Substitutions in a nanobody designed against a YlxR domain-containing protein

The target is a YlxR domain-containing protein from Microbacteriaceae: MVAVRTCIGSRRRAPRSCLLRVVALGEDRVVADPKAVMPGRGAWLTPTVEAYELAVKRKAFRRALRLEREPDTSAVLDHLRSLPDVGPNHAAQDVAEERPDTTEQAERLMDN

The starting nanobody, numbered sequentially rather than by an antibody scheme, is: QVQLQESGGGLVQPGGSLRLSCAASGSTFSGLTMGWYRQAPGKQRELVAAILIDGIALYADSVKGRFTISRDNAKNTVYLQMNSLKPEDTAVYYCTAFDPETEDQYWGQGTQVTVSS

Here is the predicted structure of the unmutated complex.
Amino acid sequence: MVAVRTCIGSRRRAPRSCLLRVVALGEDRVVADPKAVMPGRGAWLTPTVEAYELAVKRKAFRRALRLEREPDTSAVLDHLRSLPDVGPNHAAQDVAEERPDTTEQAERLMDN
Amino acid sequence: QVQLQESGGGLVQPGGSLRLSCAASGSTFSGLTMGWYRQAPGKQRELVAAILIDGIALYADSVKGRFTISRDNAKNTVYLQMNSLKPEDTAVYYCTAFDPETEDQYWGQGTQVTVSS
């Protein structure tokens, strides 16, 4: 089963398994839901600080979760910074650091 | 398909307690995450408590320490024990169920809780 979702930060589509679900808890706090199990309206975010910062800049957490005011999203950032630098292809990305592969980052940031 | 029915709402004085119940039918209860939302007049619904399949409970800051969510899988029931109630807790409280496999969300009809002298 491969479900696809749109990142609220970058607007890029990705498999659900590659995205972090976020959920509002209370009136004005957003928390990470990495197992995608919390009840309620959720939104999806590429699990990177860059995508998080785009979502904050675009006020995407409030809009996607239908909140009345800008939420406290610090729990999401804390979760992202606690993640190990892993992925099936992170070794290839390390090699790519010497390449001009910001195109791959730009493609992730280009809105669908 | 899941049906949810809340009970236990009512009028209570500040500092008082109520216990809400939510009976679920129509699906395997033990496979659902359960939660309570509330909606005060003129406000949007907010999640105040959730209990996961493994029994881990999560609470909004505004109710933490005062509310306790629990589940009884044998009775297909989730509870919300509300202590030290305040006027700002006045709202319609909705039981909700979430199926992590299907991402389906289910809602009860709501029960009114009024905290007033």
């Amino acid at each position: 089963m491969v479900a696809v979702r749109t990142c609220i930060g970058s607007r890029r589509r990705a498999p659900r398994s590659c995205l972090l679900r976020v959920v509002a808890l209370g009136e004005d706090r957003v928390v990470a839901d990495p197992k995608a199990v919390m009840p309620g309206r959720g939104a999806w975010l590429t699990p990177t600080v860059e995508a998080y910062e785009l979502a904050v800049k675009r006020k995407a957490f409030r809009r996607a979760l239908r909140l009345e005011r800008e939420p406290d999203t610090s729990a999401v950032l804390d979760h992202l910074r606690s993640l190990p630098d892993v992925g099936p292809n992170h070794a290839a990305q390390d090699v790519a650091e010497e390449r001009p592969d910001t195109t791959e980052q730009a493609e992730r940031l280009m809105d669908n | 398909q899941v049906q949810l029915q809340e009970s236990g709402g009512g009028l209570v004085q500040p500092g008082g307690s109520l216990r809400l119940s939510c009976a679920a039918s129509g699906s395997t209860f033990s496979g659902l995450t359960m939660g309570w939302y509330r909606q005060a007049p003129g406000k949007q619904r907010e999640l105040v408590a959730a209990i996961l399949i493994d029994g881990i409970a999560l609470y909004a800051d505004s109710v933490k320490g005062r509310f306790t969510i629990s589940r009884d899988n044998a009775k297909n029931t989730v509870y919300l024990q509300m202590n030290s109630l305040k006027p700002e807790d006045t709202a319609v409280y909705y039981c909700t169920a979430f199926d992590p496999e299907t991402e389906d969300q289910y809602w009860g009809q709501g029960t009114q809780v009024t905290v007033s002298s």

All structures and substitution effects described here are computed predictions, not measurements.

Step 1 changes leucine 52 to tryptophan in CDR2 and proline 100 to isoleucine in CDR3, and the pair is strongly disfavored by the calculation. Both original residues rest against target Val37, whereas the variant cannot be placed reliably. The larger side chains may crowd this valine, although either could be responsible. The starting sequence remains the working design.

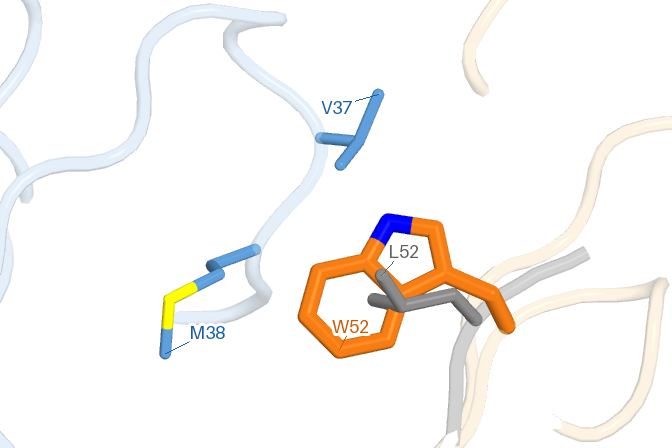
Leucine 52 to tryptophan, overlaid on the earlier pose near target Val37 and Met38, with the old side chain gray, the new one orange and target residues blue. These views use one predicted model apiece and draw its polar contacts as dashes; the text counts only contacts that most of the models share.

Step 2 changes serine 30 to glutamate and threonine 33 to serine, both in CDR1. Predicted binding is stronger, and both are kept. Residue 30 has no consistent target contact in either form. Ser33 preserves the threonine's hydrogen bond to the target Val37 backbone while giving up its packing against Val37 and Pro39, suggesting that the hydroxyl matters more than the methyl. Binder Leu52 also reaches target Met38, while Gln44 loses its contacts with target Arg66 and Glu68.

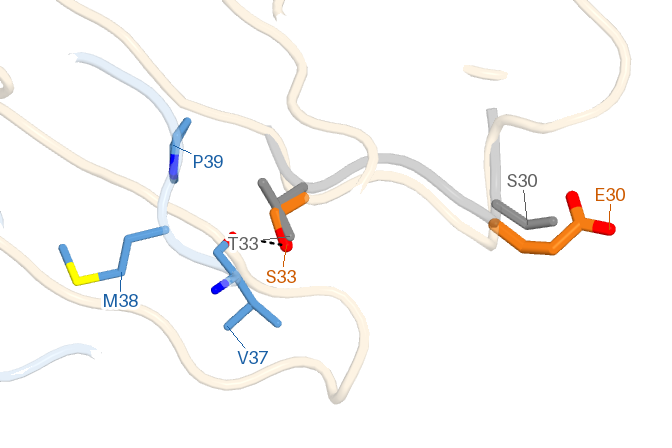
Threonine 33 to serine and serine 30 to glutamate, with target Val37, Met38 and Pro39.

In step 3, serine 33 to tyrosine accompanies alanine 50 to valine in CDR2. Computed binding goes down sharply, and no dependable binding mode emerges. Ser33 had bonded to the target Val37 backbone and Ala50 had lain against target Pro39. An aromatic ring probably cannot fit where the short serine does, but valine adds bulk too. Neither is retained.

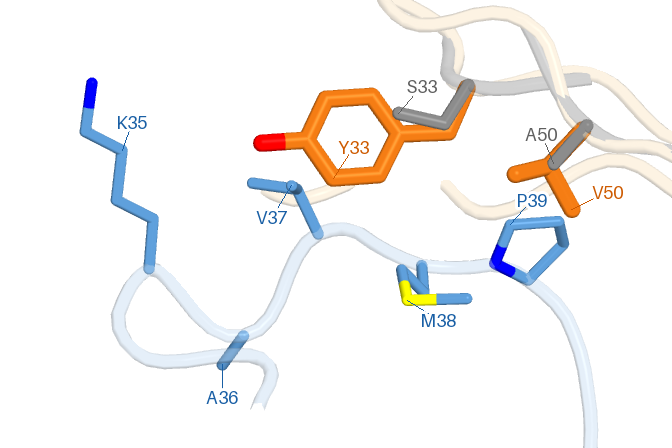
Serine 33 to tyrosine and alanine 50 to valine, overlaid on the earlier pose beside target Lys35 through Pro39.

Step 4 combines leucine 52 to glutamine with glutamate 103 to proline in CDR3. The combination is predicted to destabilize the complex greatly and is discarded. The variant's placement is uncertain. Glutamine puts a polar group where leucine covered target Val37 and Met38, and proline removes the charge that paired with target Arg5 and Arg16. Either loss could be costly.

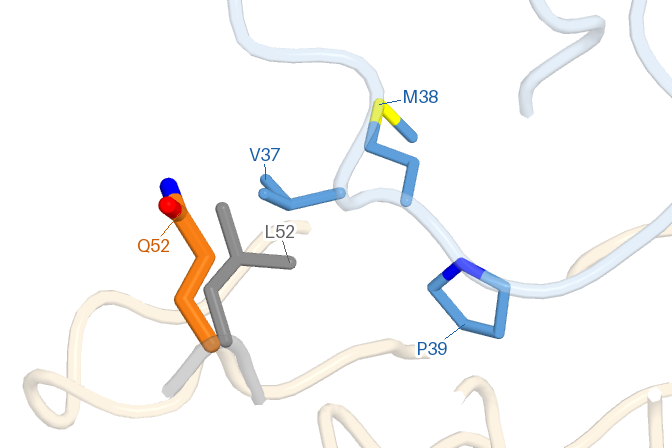
Leucine 52 to glutamine, overlaid on the earlier pose near target Val37, Met38 and Pro39.

Step 5 introduces isoleucine 56 to threonine in CDR2 and glutamine 105 to histidine in CDR3. Together they are predicted to improve binding and enter the working design. Residue 56 has no regular target partner before or after. Like glutamine, His105 lies against target Gly40 and hydrogen bonds to its backbone, while binder Thr96 loses contact with target Pro39. These contacts do not explain the gain.

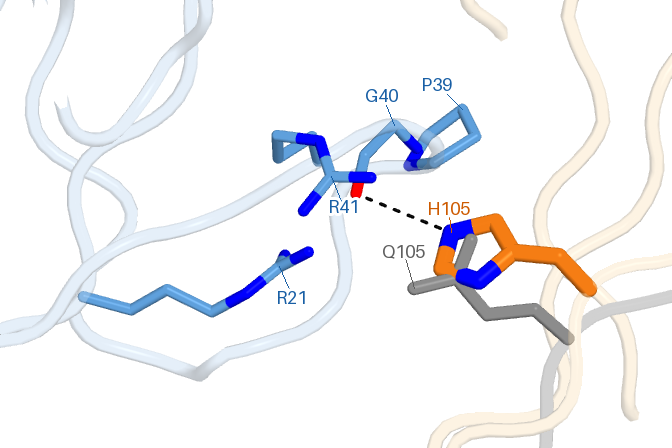
Glutamine 105 to histidine, with target Arg21, Pro39, Gly40 and Arg41.

Step 6 makes a single substitution, histidine 105 to tyrosine. Predicted binding is much weaker, so histidine stays. Tyrosine maintains the interactions with target Gly40 and adds packing against Pro39 and a hydrogen bond to Arg21. The longer side chain may be awkward to accommodate, but the contacts give no clear reason for the decline.

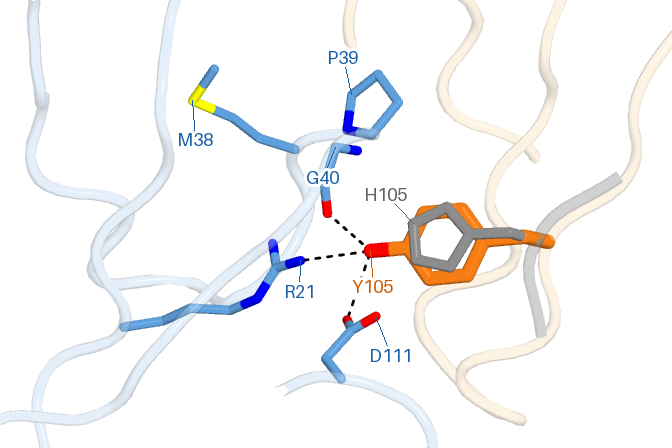
Histidine 105 to tyrosine, with target Arg21, Met38, Pro39, Gly40 and Asp111.

Step 7 changes glutamate 101 to arginine and tyrosine 106 to aspartate, both in CDR3. The pair is favored by the calculation and carried forward. Neither position consistently touches the target, before or after. Elsewhere, binder Gln44 regains its hydrogen bond to the target Arg66 backbone, and the backbone of binder Tyr59 loses one to target Arg29. Any benefit is presumably indirect, perhaps through loop conformation.

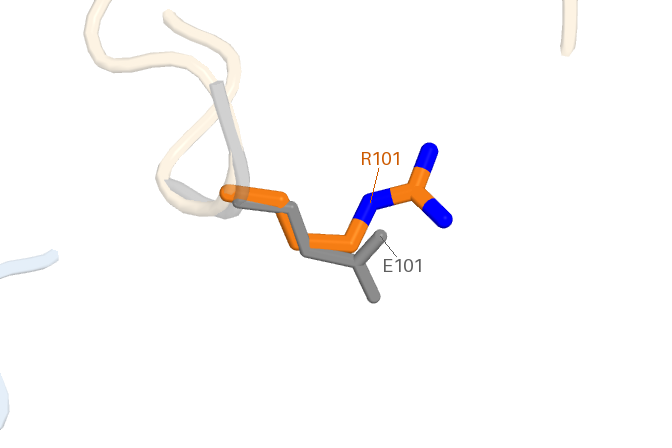
Glutamate 101 to arginine, with no target residue near enough to be drawn.

In step 8, serine 33 to glycine is paired with leucine 52 to tyrosine. These are predicted to impair binding severely and are not adopted. No reliable pose is obtained. Ser33, which by now also touches target Pro39, loses the hydroxyl suited to bonding with the Val37 backbone, and a bulky ring replaces the leucine lying on target Val37 and Met38.

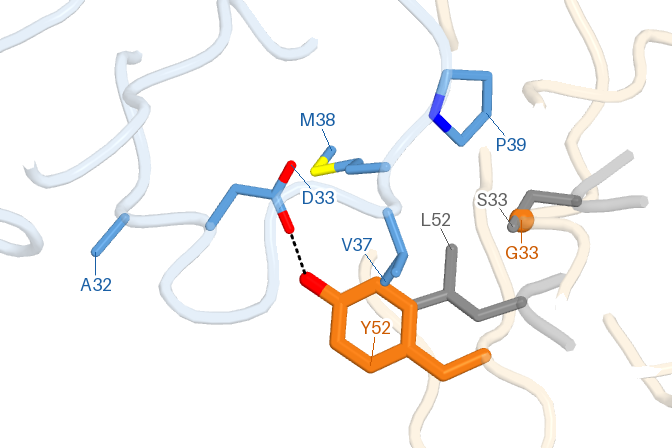
Leucine 52 to tyrosine and serine 33 to glycine, overlaid on the earlier pose near target Ala32, Asp33, Val37, Met38 and Pro39.

Step 9 changes methionine 34 to aspartate in CDR1 and glutamate 103 to aspartate. Computed binding goes down substantially, leaving the working design as it is. Asp103 still forms salt bridges with target Arg5 and Arg16, and residue 34 only grazes target Pro39 in either form. Binder Gln44 loses its bond to target Arg66. Position 34 usually points into a nanobody's core, where a charge would be unfavorable, but the shorter acid at 103 may also contribute.

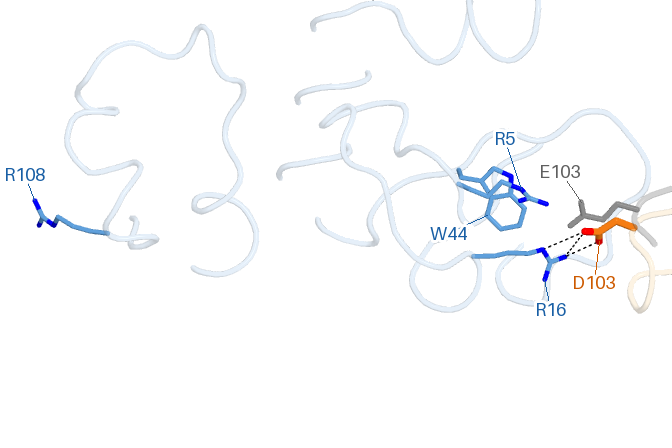
Glutamate 103 to aspartate, with target Arg5, Arg16, Trp44 and Arg108.

Step 10 tests glutamate 103 to lysine alone. It is heavily disfavored by the calculation, and glutamate is retained. The salt bridges to target Arg5 and Arg16 give way to a positive charge close to Arg16, and binder Gln44 again lets go of target Arg66. Replacing attraction with repulsion is the likely cause.

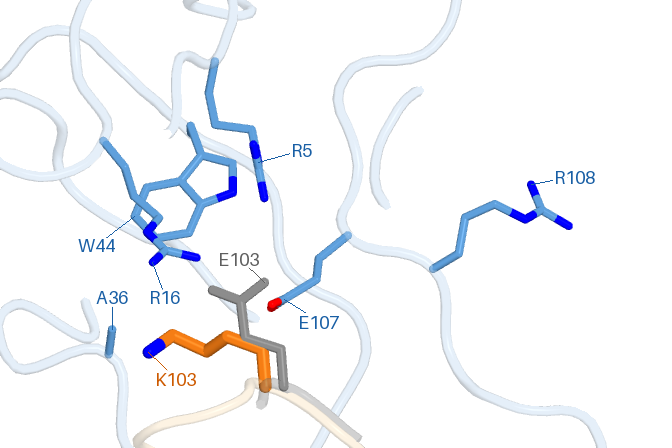
Glutamate 103 to lysine, with target residues including Arg5, Arg16 and Trp44.

Step 11 combines alanine 50 to valine with leucine 58 to serine, both in CDR2. Predicted binding is weaker, and both are dropped. Val50 touches target Met38 as well as Pro39, but Ser58 abandons the leucine's packing against Met38 and only brushes Leu25. Binder Thr96 and His105 gain contact with target Pro39, with His105 no longer resting on Gly40. Lost nonpolar contact at 58 may explain the decline. Because Val50 permits a pose here, Tyr33 is the likelier obstacle in step 3.

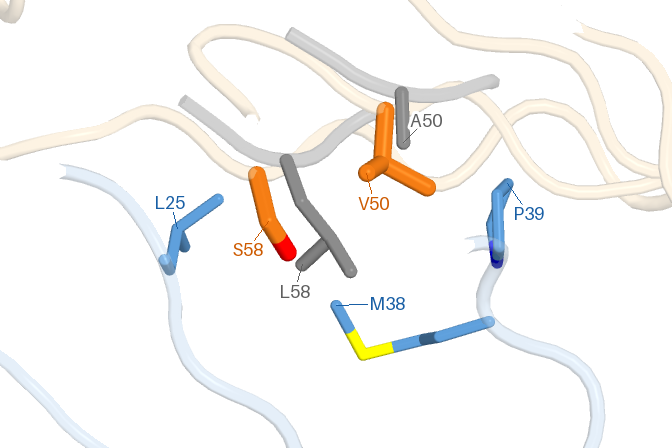
Alanine 50 to valine and leucine 58 to serine, with target Leu25, Met38 and Pro39.

In step 12, the substitution is leucine 58 to proline. It is predicted to stabilize the complex and joins the working design. Proline keeps the nonpolar contact with target Met38. Binder Tyr37 gains a hydrogen bond to the target Gly40 backbone, binder Ile53 meets target Val37, and binder Asp54 forms a salt bridge with target Lys35. The compact, rigid ring may let CDR2 settle closer to this target loop.

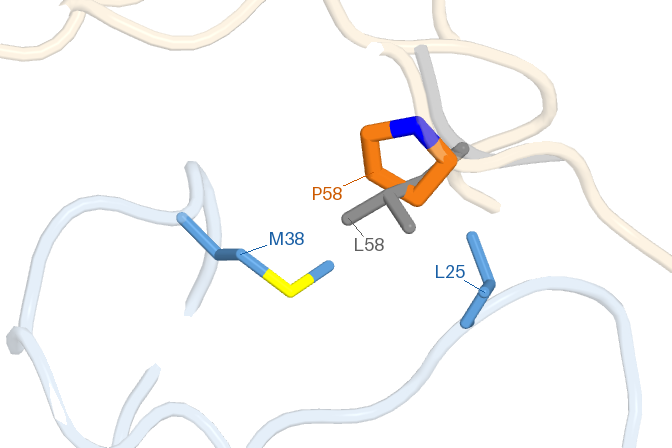
Leucine 58 to proline, with target Leu25 and Met38.

Step 13 changes serine 33 to phenylalanine and tyrosine 59 to serine in CDR2. Computed binding goes down steeply, so neither is kept. The variant has no trustworthy pose. Tyr59 had only marginal contact with target Leu25, whereas Ser33 had bonded to Val37 and touched Pro39. Suspicion therefore falls on phenylalanine, which is bulky and cannot make that side-chain hydrogen bond.

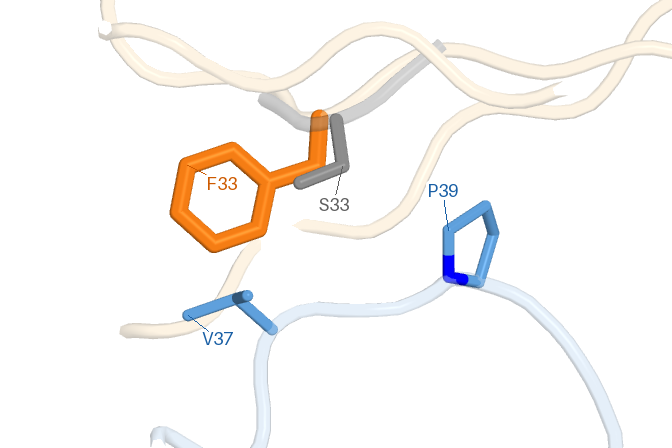
Serine 33 to phenylalanine, with target Val37 and Pro39.

Step 14 pairs proline 58 to tyrosine with phenylalanine 98 to lysine in CDR3. The pair is predicted to destabilize the complex markedly and is set aside. Tyr58 contacts target Leu25 in addition to Met38. Lys98 still touches target Val37 and Pro39 but loses the phenylalanine's contact with Met38 and brings its charge up against Arg21. Binder Tyr37 shifts its hydrogen bond from target Gly40 to Arg41, and binder Ser33 and Gln44 lose contacts. Repulsion at 98 is a plausible cause, though removing the proline may add to it.

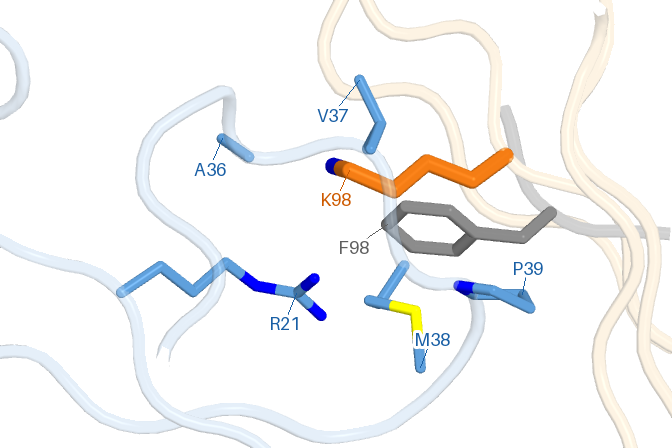
Phenylalanine 98 to lysine, with target Arg21 and Ala36 through Pro39.

Step 15 introduces methionine 34 to leucine and histidine 105 to glutamate. They are predicted to impair binding, and the working design is unchanged. Residue 34 remains at the fringe of target Pro39. Glu105 keeps a hydrogen bond to the target Gly40 backbone but lacks the histidine's packing there, which may account for part of the loss.

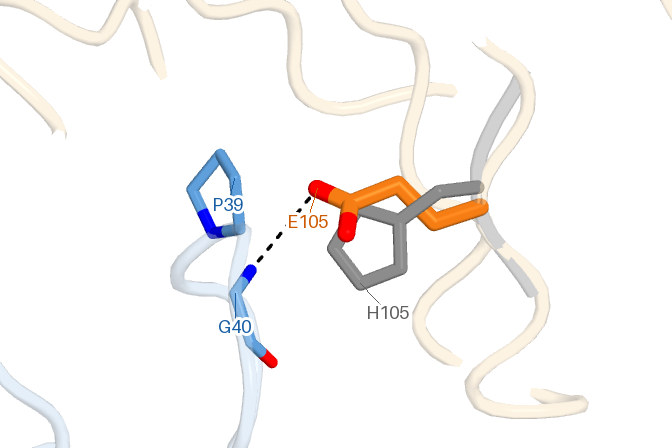
Histidine 105 to glutamate, with target Pro39 and Gly40.

Step 16 changes phenylalanine 98 to tyrosine and glutamate 103 to tryptophan. Predicted binding is weaker, and neither is adopted. Tyr98 covers target Val37, Met38 and Pro39 as phenylalanine does. Trp103 lies against target Ala3 and Arg16 but forfeits the salt bridges to Arg5 and Arg16, and the new packing apparently does not compensate.

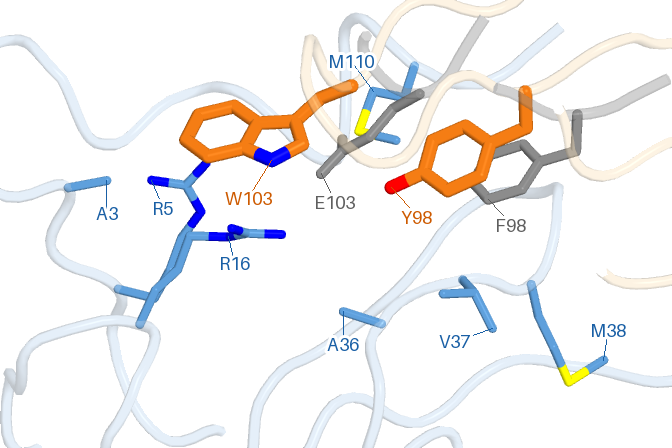
Phenylalanine 98 to tyrosine and glutamate 103 to tryptophan, with target residues including Ala3, Arg5, Arg16, Val37 and Met38.

The best design overall is the one reached in step 12, with a confidently modelled interface and much stronger predicted binding than the starting nanobody. It carries Glu30, Ser33, Thr56, Pro58, Arg101, His105 and Asp106.

Its sequence is: QVQLQESGGGLVQPGGSLRLSCAASGSTFEGLSMGWYRQAPGKQRELVAAILIDGTAPYADSVKGRFTISRDNAKNTVYLQMNSLKPEDTAVYYCTAFDPRTEDHDWGQGTQVTVSS

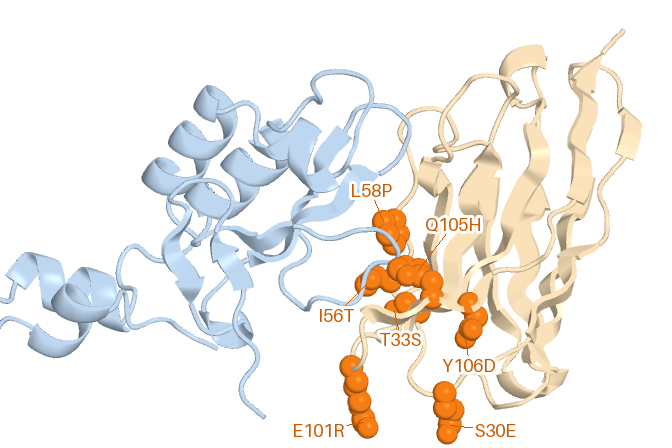
The whole final complex, with the target pale blue, the binder pale orange and side chains that differ from the start as orange spheres.

The predictions favor a binder that fits closely around the target loop from Lys35 to Gly40. Binder Ala50, Leu52, Ile53, Pro58, Phe98 and Pro100 provide nonpolar cover for its Val37, Met38 and Pro39. A small hydroxyl residue at binder position 33, together with Tyr37 and His105, hydrogen bonds to the loop's backbone. Charge pairing surrounds this patch, with binder Glu103 facing target Arg5 and Arg16, Asp54 facing Lys35, and Asp61 facing Arg29. Binder framework residues Lys43, Gln44, Glu46 and Leu47 also engage target Leu25 to Glu27, Arg66 and Glu68, although no step varies them.

The clearest preferences, from single substitutions, are proline over leucine at 58, histidine over tyrosine at 105 and glutamate over lysine at 103. Paired substitutions argue more tentatively against aromatic residues or glycine at 33, aromatic or polar replacements for Leu52, a charge at 34 and a positive residue at 98. Overall, the calculation favors compact side chains against the target loop and an acidic one beside Arg5 and Arg16, and added contacts alone do not ensure stronger predicted binding.